# Side-chain swaps in a nanobody against an archaeal AsnC/Lrp protein

The target is an archaeal protein containing the ligand-binding domain of the AsnC/Lrp transcription regulators.

Target sequence: MFRPRVLEAGITKLRLVSYVLIQLAPGTTKTAAKAISKIKGVKMAHAVTGPFDVIAFVEVPDLTTLSDLILAKIQNIEGVEKTQTAIVVTPDMLTPSLPRNRKNKTSDSA

Starting nanobody, numbered sequentially rather than by an antibody scheme: AVQLQASGGGFVQPGGSLRLSCAASGFTSGIHQMGWFRQAPGKEREFVSAIRWNDGGTHYADSVKGRFTISRDNSKNTVYLQMNSLRAEDTATYYCAALALSSSGLTFNDYWGQGTQVTVSS

A model of the two together, with the target as the first chain:
Amino acid sequence: MFRPRVLEAGITKLRLVSYVLIQLAPGTTKTAAKAISKIKGVKMAHAVTGPFDVIAFVEVPDLTTLSDLILAKIQNIEGVEKTQTAIVVTPDMLTPSLPRNRKNKTSDSA
Amino acid sequence: AVQLQASGGGFVQPGGSLRLSCAASGFTSGIHQMGWFRQAPGKEREFVSAIRWNDGGTHYADSVKGRFTISRDNSKNTVYLQMNSLRAEDTATYYCAALALSSSGLTFNDYWGQGTQVTVSS
Repeated sequence: MFRPRVLEAGITKLRLVSYVLIQLAPGTTKTAAKAISKIKGVKMAHAVTGPFDVIAFVEVPDLTTLSDLILAKIQNIEGVEKTQTAIVVTPDMLTPSLPRNRKNKTSDSA
Repeated sequence: AVQLQASGGGFVQPGGSLRLSCAASGFTSGIHQMGWFRQAPGKEREFVSAIRWNDGGTHYADSVKGRFTISRDNSKNTVYLQMNSLRAEDTATYYCAALALSSSGLTFNDYWGQGTQVTVSS
């Protein structure tokens, strides 16, 4: 059986995508941006101009994973002072056109 | 008005224990996670521990695992940090933090309380 079911069924694994806007202590931007980019779930991290110093593009399975990443990982990086996170609203979130909605939080009670 | 009020700091000898509390008020959209950070003079703020509000999942910095325990009381919107086997390097101002969604549900904001001083000295 060749049809990659995973591509199609897993296709519609919902992912939470966000931009994390990060203020840094002076002189720490290069080192912090590199460290942020290595965190599991962070797809990109770039130094930027404006009121924030780094913008990170983050893709994680759910809001719980996002909140852990922000507090336990990003905020723990040397130089990170304050964050604000904007959650991306995608066409999939706005319409029920997705074939299936799967989530991992599953029946597990935790 | 959102407020995080930390308390329970003090002076203790090495090997001693303290329990910190942080009471949260004014959160209209509910808290998703709370935690503790610390900052010693001349050092960067560092993560200590966090607890997720809905499922109670916890996270600890390696330096405090096995010695500190975070817990919550949802009925009081309060998080606690039990600190045992305290060492001189635990001396710091301890800050409570919270992550909460905005009323729109589209942004997470971090909120910070005033610190409480913990001093471990022989």

All structures and binding outcomes here are computed predictions, not measurements.

## Design 1

In CDR1 of the starting nanobody, the first parent, Gln33 hydrogen-bonds to target Ser67 and Asp68 and rests against Leu71. How does Gln33Phe alter the way the binder recognises the target?

Prediction: Recognition worsens sharply, and no reliable complex emerges. The ring cannot make glutamine's hydrogen bonds and probably suits the charged Asp68 poorly. The parent, always the best design so far, stays.

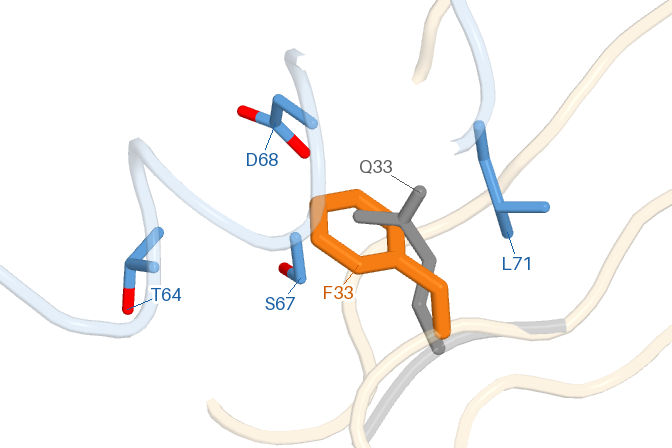
Gln33Phe laid onto the parent's pose, with the old side chain gray, the new one orange, and target Thr64, Ser67, Asp68 and Leu71 blue. In every panel, a dashed line is a polar contact in that particular model; the text counts only contacts that most of the models share.

## Design 2

Binder Arg52, in CDR2, touches target Thr64 and forms a salt bridge with Asp68. Binder Thr107, in CDR3, lies against target Thr85 and Ala86. Would a variant with Arg52Glu and Thr107Tyr bind more weakly than the parent, or more strongly?

Prediction: Much more weakly, most likely. The binder cannot be placed with confidence. Glutamate may repel Asp68, or tyrosine may crowd the target's strand, but the effects cannot be separated. Both swaps are dropped.

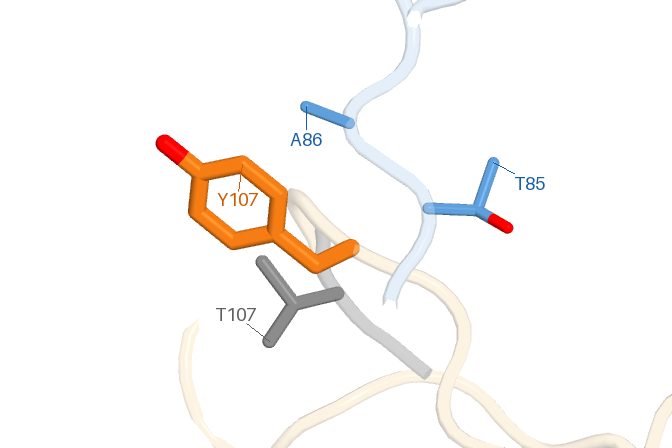
Thr107Tyr beside target Thr85 and Ala86.

## Design 3

Binder Arg52 still pairs with target Asp68, while Asn109, in CDR3, only grazes target Gln84. Do Arg52Asn and Asn109Asp together hurt binding?

Prediction: No, they help. Asn52 keeps the Thr64 contact but loses the salt bridge, and Asp109 settles against Gln84 with a hydrogen bond. Binder Gln33 trades its hydrogen bond to target Ser67 for simple packing. The firmer link to Gln84 may explain the gain, though this design isolates neither swap. Both pass into the new parent.

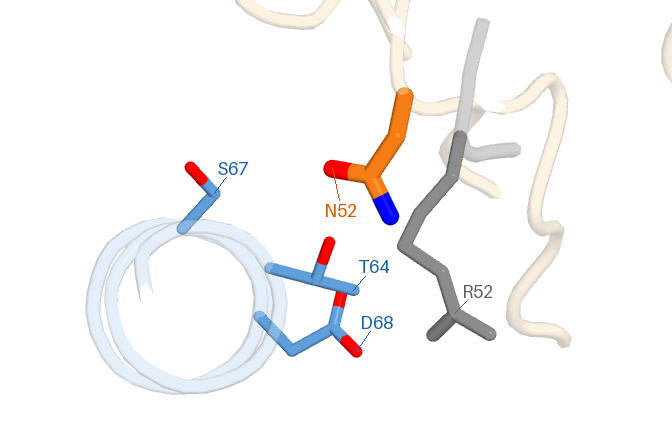
Arg52Asn with target Thr64, Ser67 and Asp68.

## Design 4

Binder His32, in CDR1, leans on target Leu63. How does His32Glu alter recognition?

Prediction: Recognition becomes far worse, with no dependable binding arrangement. A carboxylate is probably costly to strip of water beside a leucine, which offers no polar partner in return. His32 stays.

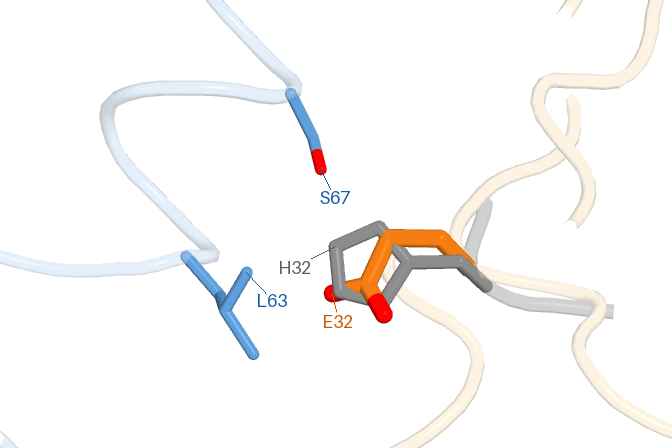
His32Glu overlaid on the parent's pose, near target Leu63 and Ser67.

## Design 5

Binder Asn52 touches Thr64 on the target's helix. Would the Asn52Leu variant be a weaker binder than the parent, or a stronger one?

Prediction: Far weaker, most likely. No convincing complex forms. Leucine is close to asparagine in size, so the likelier problem is lost polarity near target Thr64 and Asp68. The swap is discarded.

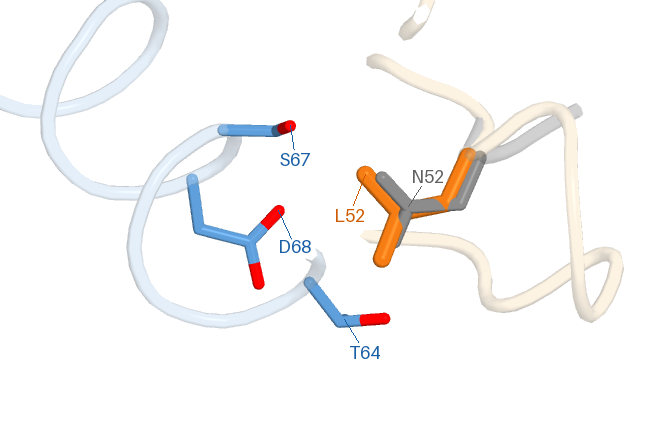
Asn52Leu on the parent's pose, with target Thr64, Ser67 and Asp68.

## Design 6

Asn52Phe puts an aromatic ring at the same binder position, next to target Thr64. Does it hurt binding?

Prediction: Yes, it hurts badly, leaving the binder's placement uncertain. With leucine and phenylalanine both faring poorly, this polar patch of the helix appears to disfavour hydrophobic partners. The parent keeps Asn52.

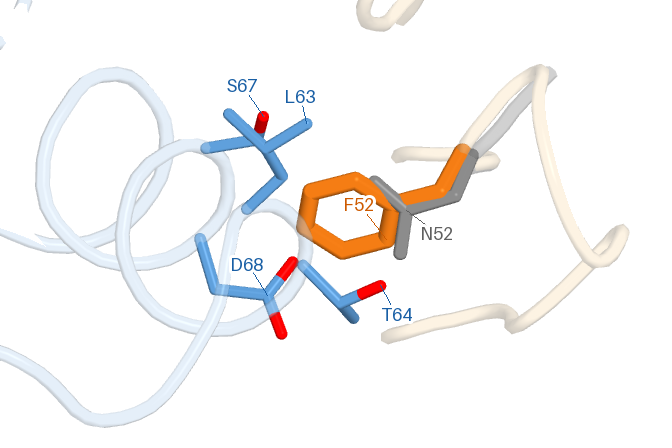
Asn52Phe on the parent's pose, with target Leu63, Thr64, Ser67 and Asp68.

## Design 7

In CDR3, binder Asp109 hydrogen-bonds to target Gln84. Its neighbour Asp110 hydrogen-bonds to target Gln75 and to both the side chain and backbone of Thr83, and lies against Lys82. How do Asp109Gln and Asp110Trp alter recognition?

Prediction: Recognition worsens greatly, and no trustworthy pose results. The swaps remove negative charge near Lys82, and a bulky indole is unlikely to reproduce Asp110's hydrogen bonds. Either could contribute, and neither is kept.

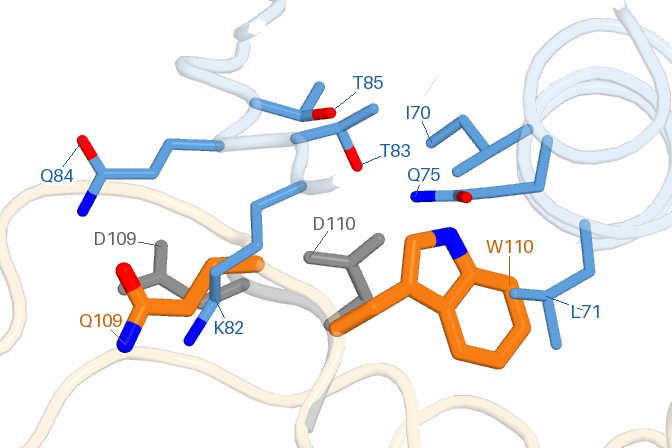
Asp109Gln and Asp110Trp on the parent's pose, near target Gln75, Lys82, Thr83 and Gln84.

## Design 8

Binder Phe108, in CDR3, touches target Ile87 and makes a backbone-to-backbone hydrogen bond with Thr85. Would Phe108Tyr weaken binding or strengthen it?

Prediction: Weaken it greatly, most likely. The complex is no longer modelled reliably. Tyrosine has the same backbone, so the added hydroxyl is the suspect, perhaps lacking room or a partner in largely nonpolar surroundings. Phe108 remains.

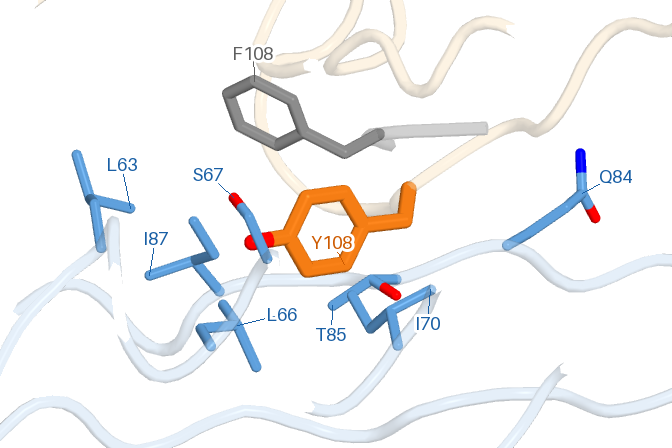
Phe108Tyr on the parent's pose, among target Leu63, Leu66, Ile70, Thr85 and Ile87.

## Design 9

Binder Leu99, in CDR3, sits against Ser67 and Ile70 of the target's helix. Does Leu99Phe hurt binding?

Prediction: No, it helps. Phe99 retains those contacts and also reaches target Leu71. The larger, flat ring plausibly covers more of the helix's hydrophobic face. This design becomes the parent.

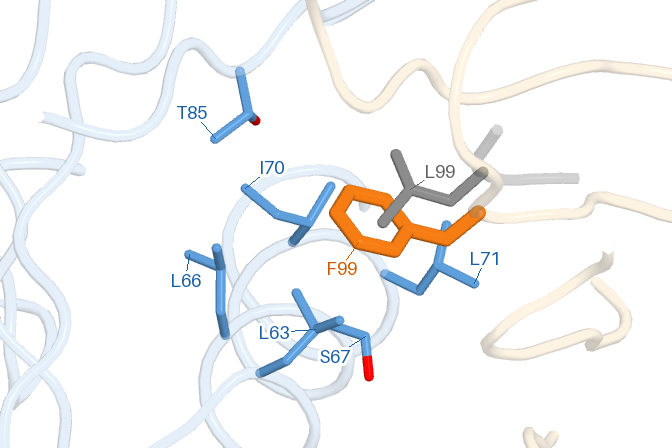
Leu99Phe with target Leu63, Leu66, Ser67, Ile70, Leu71 and Thr85.

## Design 10

Binder Asn52 contacts target Thr64. How does Asn52Arg, a return to the starting residue, alter recognition?

Prediction: Recognition is about the same. Arg52 touches Thr64 and restores the salt bridge to target Asp68, but the cost of desolvating and ordering a long charged side chain may cancel the benefit. The tie also suggests that Asn109Asp supplies the gain in design 3, although the background now includes Phe99. Asn52 is retained.

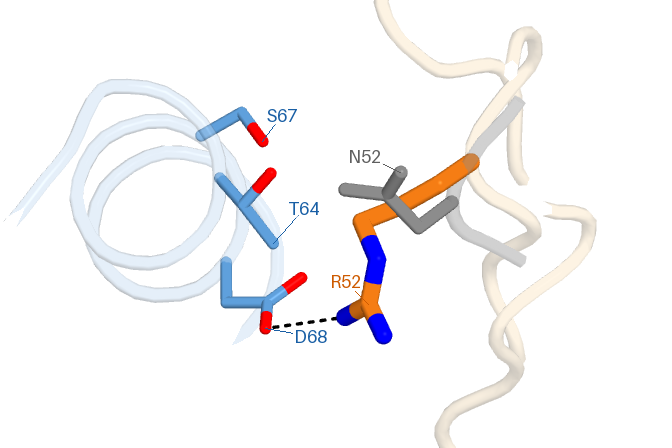
Asn52Arg beside target Thr64, Ser67 and Asp68.

## Design 11

Binder His32 still rests on target Leu63. Would the His32Leu variant bind more weakly than the parent, or more strongly?

Prediction: More strongly, most likely. Leu32 only brushes target Leu63 and Ser67, so its own contacts do not explain the result. However, binder Phe99 now also reaches target Leu66 and Thr85, hinting that a nonpolar residue at 32 lets that ring seat better. The swap joins the parent.

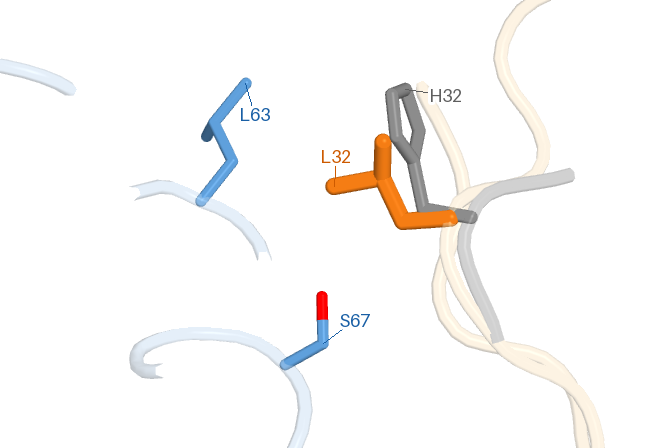
His32Leu near target Leu63 and Ser67.

## Design 12

Binder Asp109 hydrogen-bonds to target Gln84, and binder Asp110 to target Gln75 and Thr83, now including a backbone-to-backbone bond with the latter. Do Asp109Ser and Asp110Ser together hurt binding?

Prediction: Yes, severely, and no credible docking is found. Serine can hydrogen-bond, but it is shorter and uncharged, so it may fail to reach the same partners. The loss cannot be assigned to one position, and both aspartates stay.

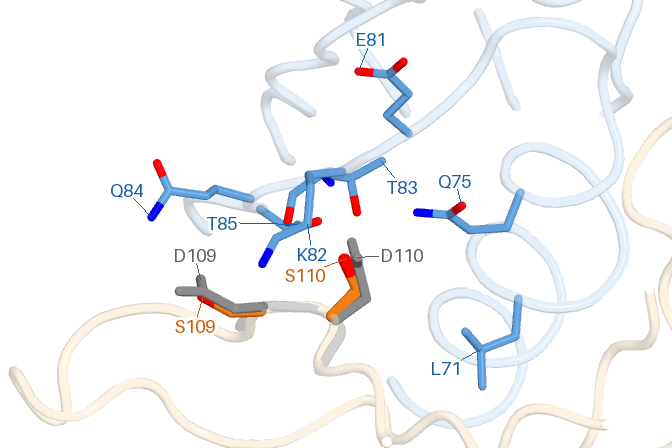
Asp109Ser and Asp110Ser on the parent's pose, near target Gln75, Lys82, Thr83 and Gln84.

## Design 13

Binder Asp110 links Gln75 on the target's helix to Thr83 on its strand, alongside Lys82. How does Asp110Gln alone alter recognition?

Prediction: Recognition deteriorates steeply, with no well-defined complex. Changing this position is thus enough for a large predicted loss, even with Asp109 intact. Glutamine's extra length, its lack of charge, or both may be responsible. The parent is unchanged.

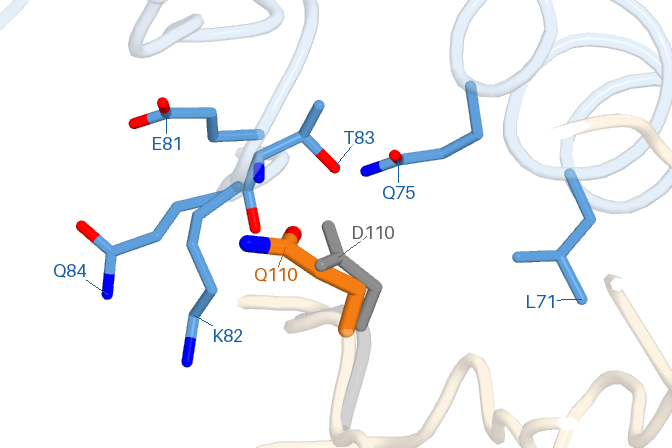
Asp110Gln on the parent's pose, with target Gln75, Glu81, Lys82 and Thr83.

## Design 14

Asp110Glu keeps the binder's negative charge beside target Gln75, Lys82 and Thr83 but adds a methylene group. Would this variant bind more weakly or more strongly?

Prediction: Far more weakly, most likely. The binder has no reliable placement. Charge alone appears insufficient, and the hydrogen bonds probably need the carboxylate at aspartate's distance from the backbone. Asp110 is kept.

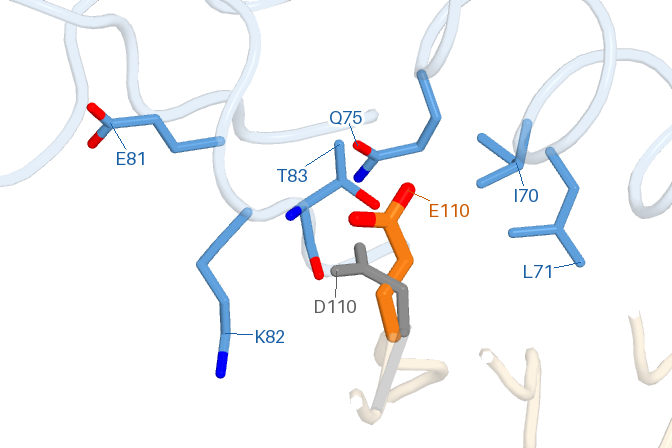
Asp110Glu on the parent's pose, with target Leu71, Gln75, Lys82 and Thr83.

## Design 15

Binder Asn54, in CDR2, makes glancing contact with target Thr64, while binder Phe99 lies against target Leu66, Ser67, Ile70, Leu71 and Thr85. Do Asn54Leu and Phe99Trp hurt binding?

Prediction: Yes, by a wide margin. Yet Leu54 touches target Leu63, Trp99 adds Leu63 to the phenylalanine's contacts, and binder Gln33 gains hydrogen bonds to target Ser67 and the backbone of Asp68. These contacts do not explain the loss. Strain from the larger ring or a disturbed CDR2 is possible, but neither swap is tested alone. Both are dropped.

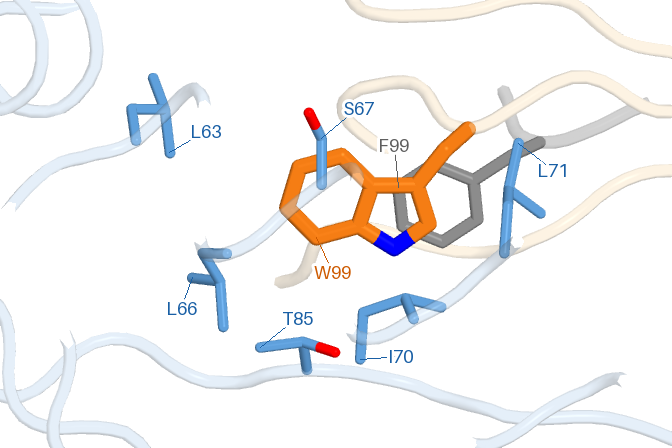
Phe99Trp among target Leu63, Leu66, Ser67, Ile70, Leu71 and Thr85.

## Design 16

In the current parent, binder Gln33 touches target Ser67 and Leu71 and hydrogen-bonds to Asp68. How does Gln33Phe alter recognition in this background?

Prediction: Recognition is again far worse, and the bound arrangement is uncertain. The accumulated swaps do not rescue the ring, which presumably still deprives Asp68 of a polar partner. Gln33 stays.

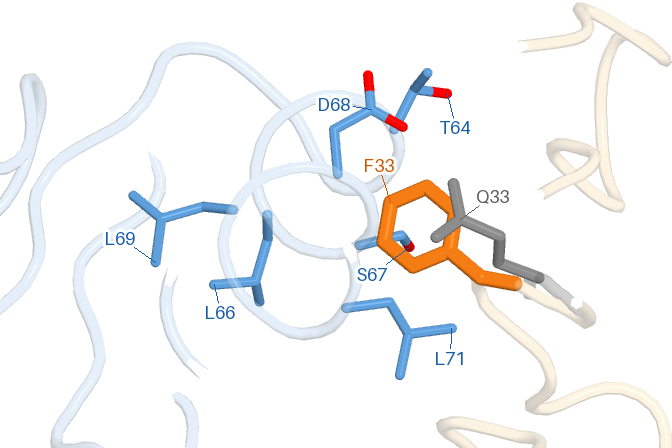
Gln33Phe on the parent's pose, near target Thr64, Ser67, Asp68 and Leu71.

## Design 17

Gln33Leu replaces the same binder glutamine, hydrogen-bonded to target Asp68, with a nonpolar residue of similar size. Would binding be weaker or stronger?

Prediction: Much weaker, most likely. Leu33 fits against target Ser67, Asp68 and Leu71, but the hydrogen bond is gone, and binder Phe47 loses contact with Leu71. Together with the phenylalanine results, this points to missing polarity more than to excess bulk. The parent stands.

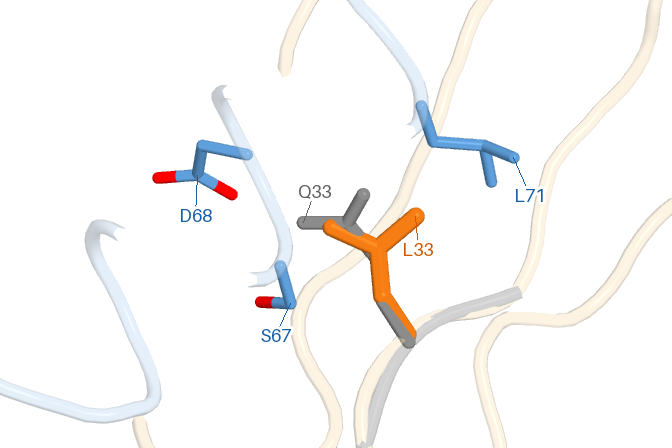
Gln33Leu with target Ser67, Asp68 and Leu71.

## The best design and what the target wants

Design 11 is the best overall, carrying His32Leu, Arg52Asn, Leu99Phe and Asn109Asp. It is predicted to bind far better than the start, with moderate confidence in its modelled interface.

Final sequence: AVQLQASGGGFVQPGGSLRLSCAASGFTSGILQMGWFRQAPGKEREFVSAINWNDGGTHYADSVKGRFTISRDNSKNTVYLQMNSLRAEDTATYYCAAFALSSSGLTFDDYWGQGTQVTVSS

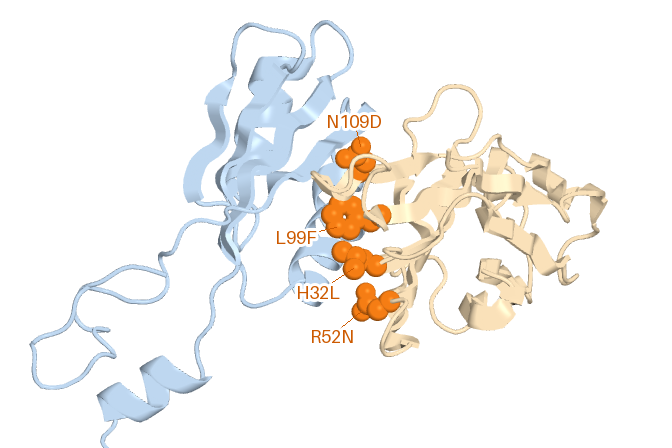
The whole final complex, with the target pale blue, the binder pale orange and side chains that differ from the start as orange spheres.

The predictions favour a binder that holds both the target's helix and its neighbouring strand. On the helix, they favour phenylalanine at binder position 99 over the hydrophobic face, leucine at 32, and glutamine at 33 to hydrogen-bond with target Asp68, as binder His59 also does. Position 52 suits a polar residue, with asparagine and arginine roughly equal. The binder's framework residues Phe37, Arg45, Phe47 and Trp112 add contacts around target Leu71 to Asn76, though no swap tests them.

Along the strand, the predictions favour binder Phe108 against target Ile87, Asp109 facing target Gln84, and especially Asp110 bridging target Gln75 and Thr83.

They disfavour hydrophobic residues at binder positions 33 and 52, glutamate at 32, tyrosine at 108, and even close substitutes for Asp110. Glu52, Leu54, Trp99, Tyr107, Gln109 and Ser109 appear only in poorly ranked pairs of swaps, so their individual effects remain uncertain.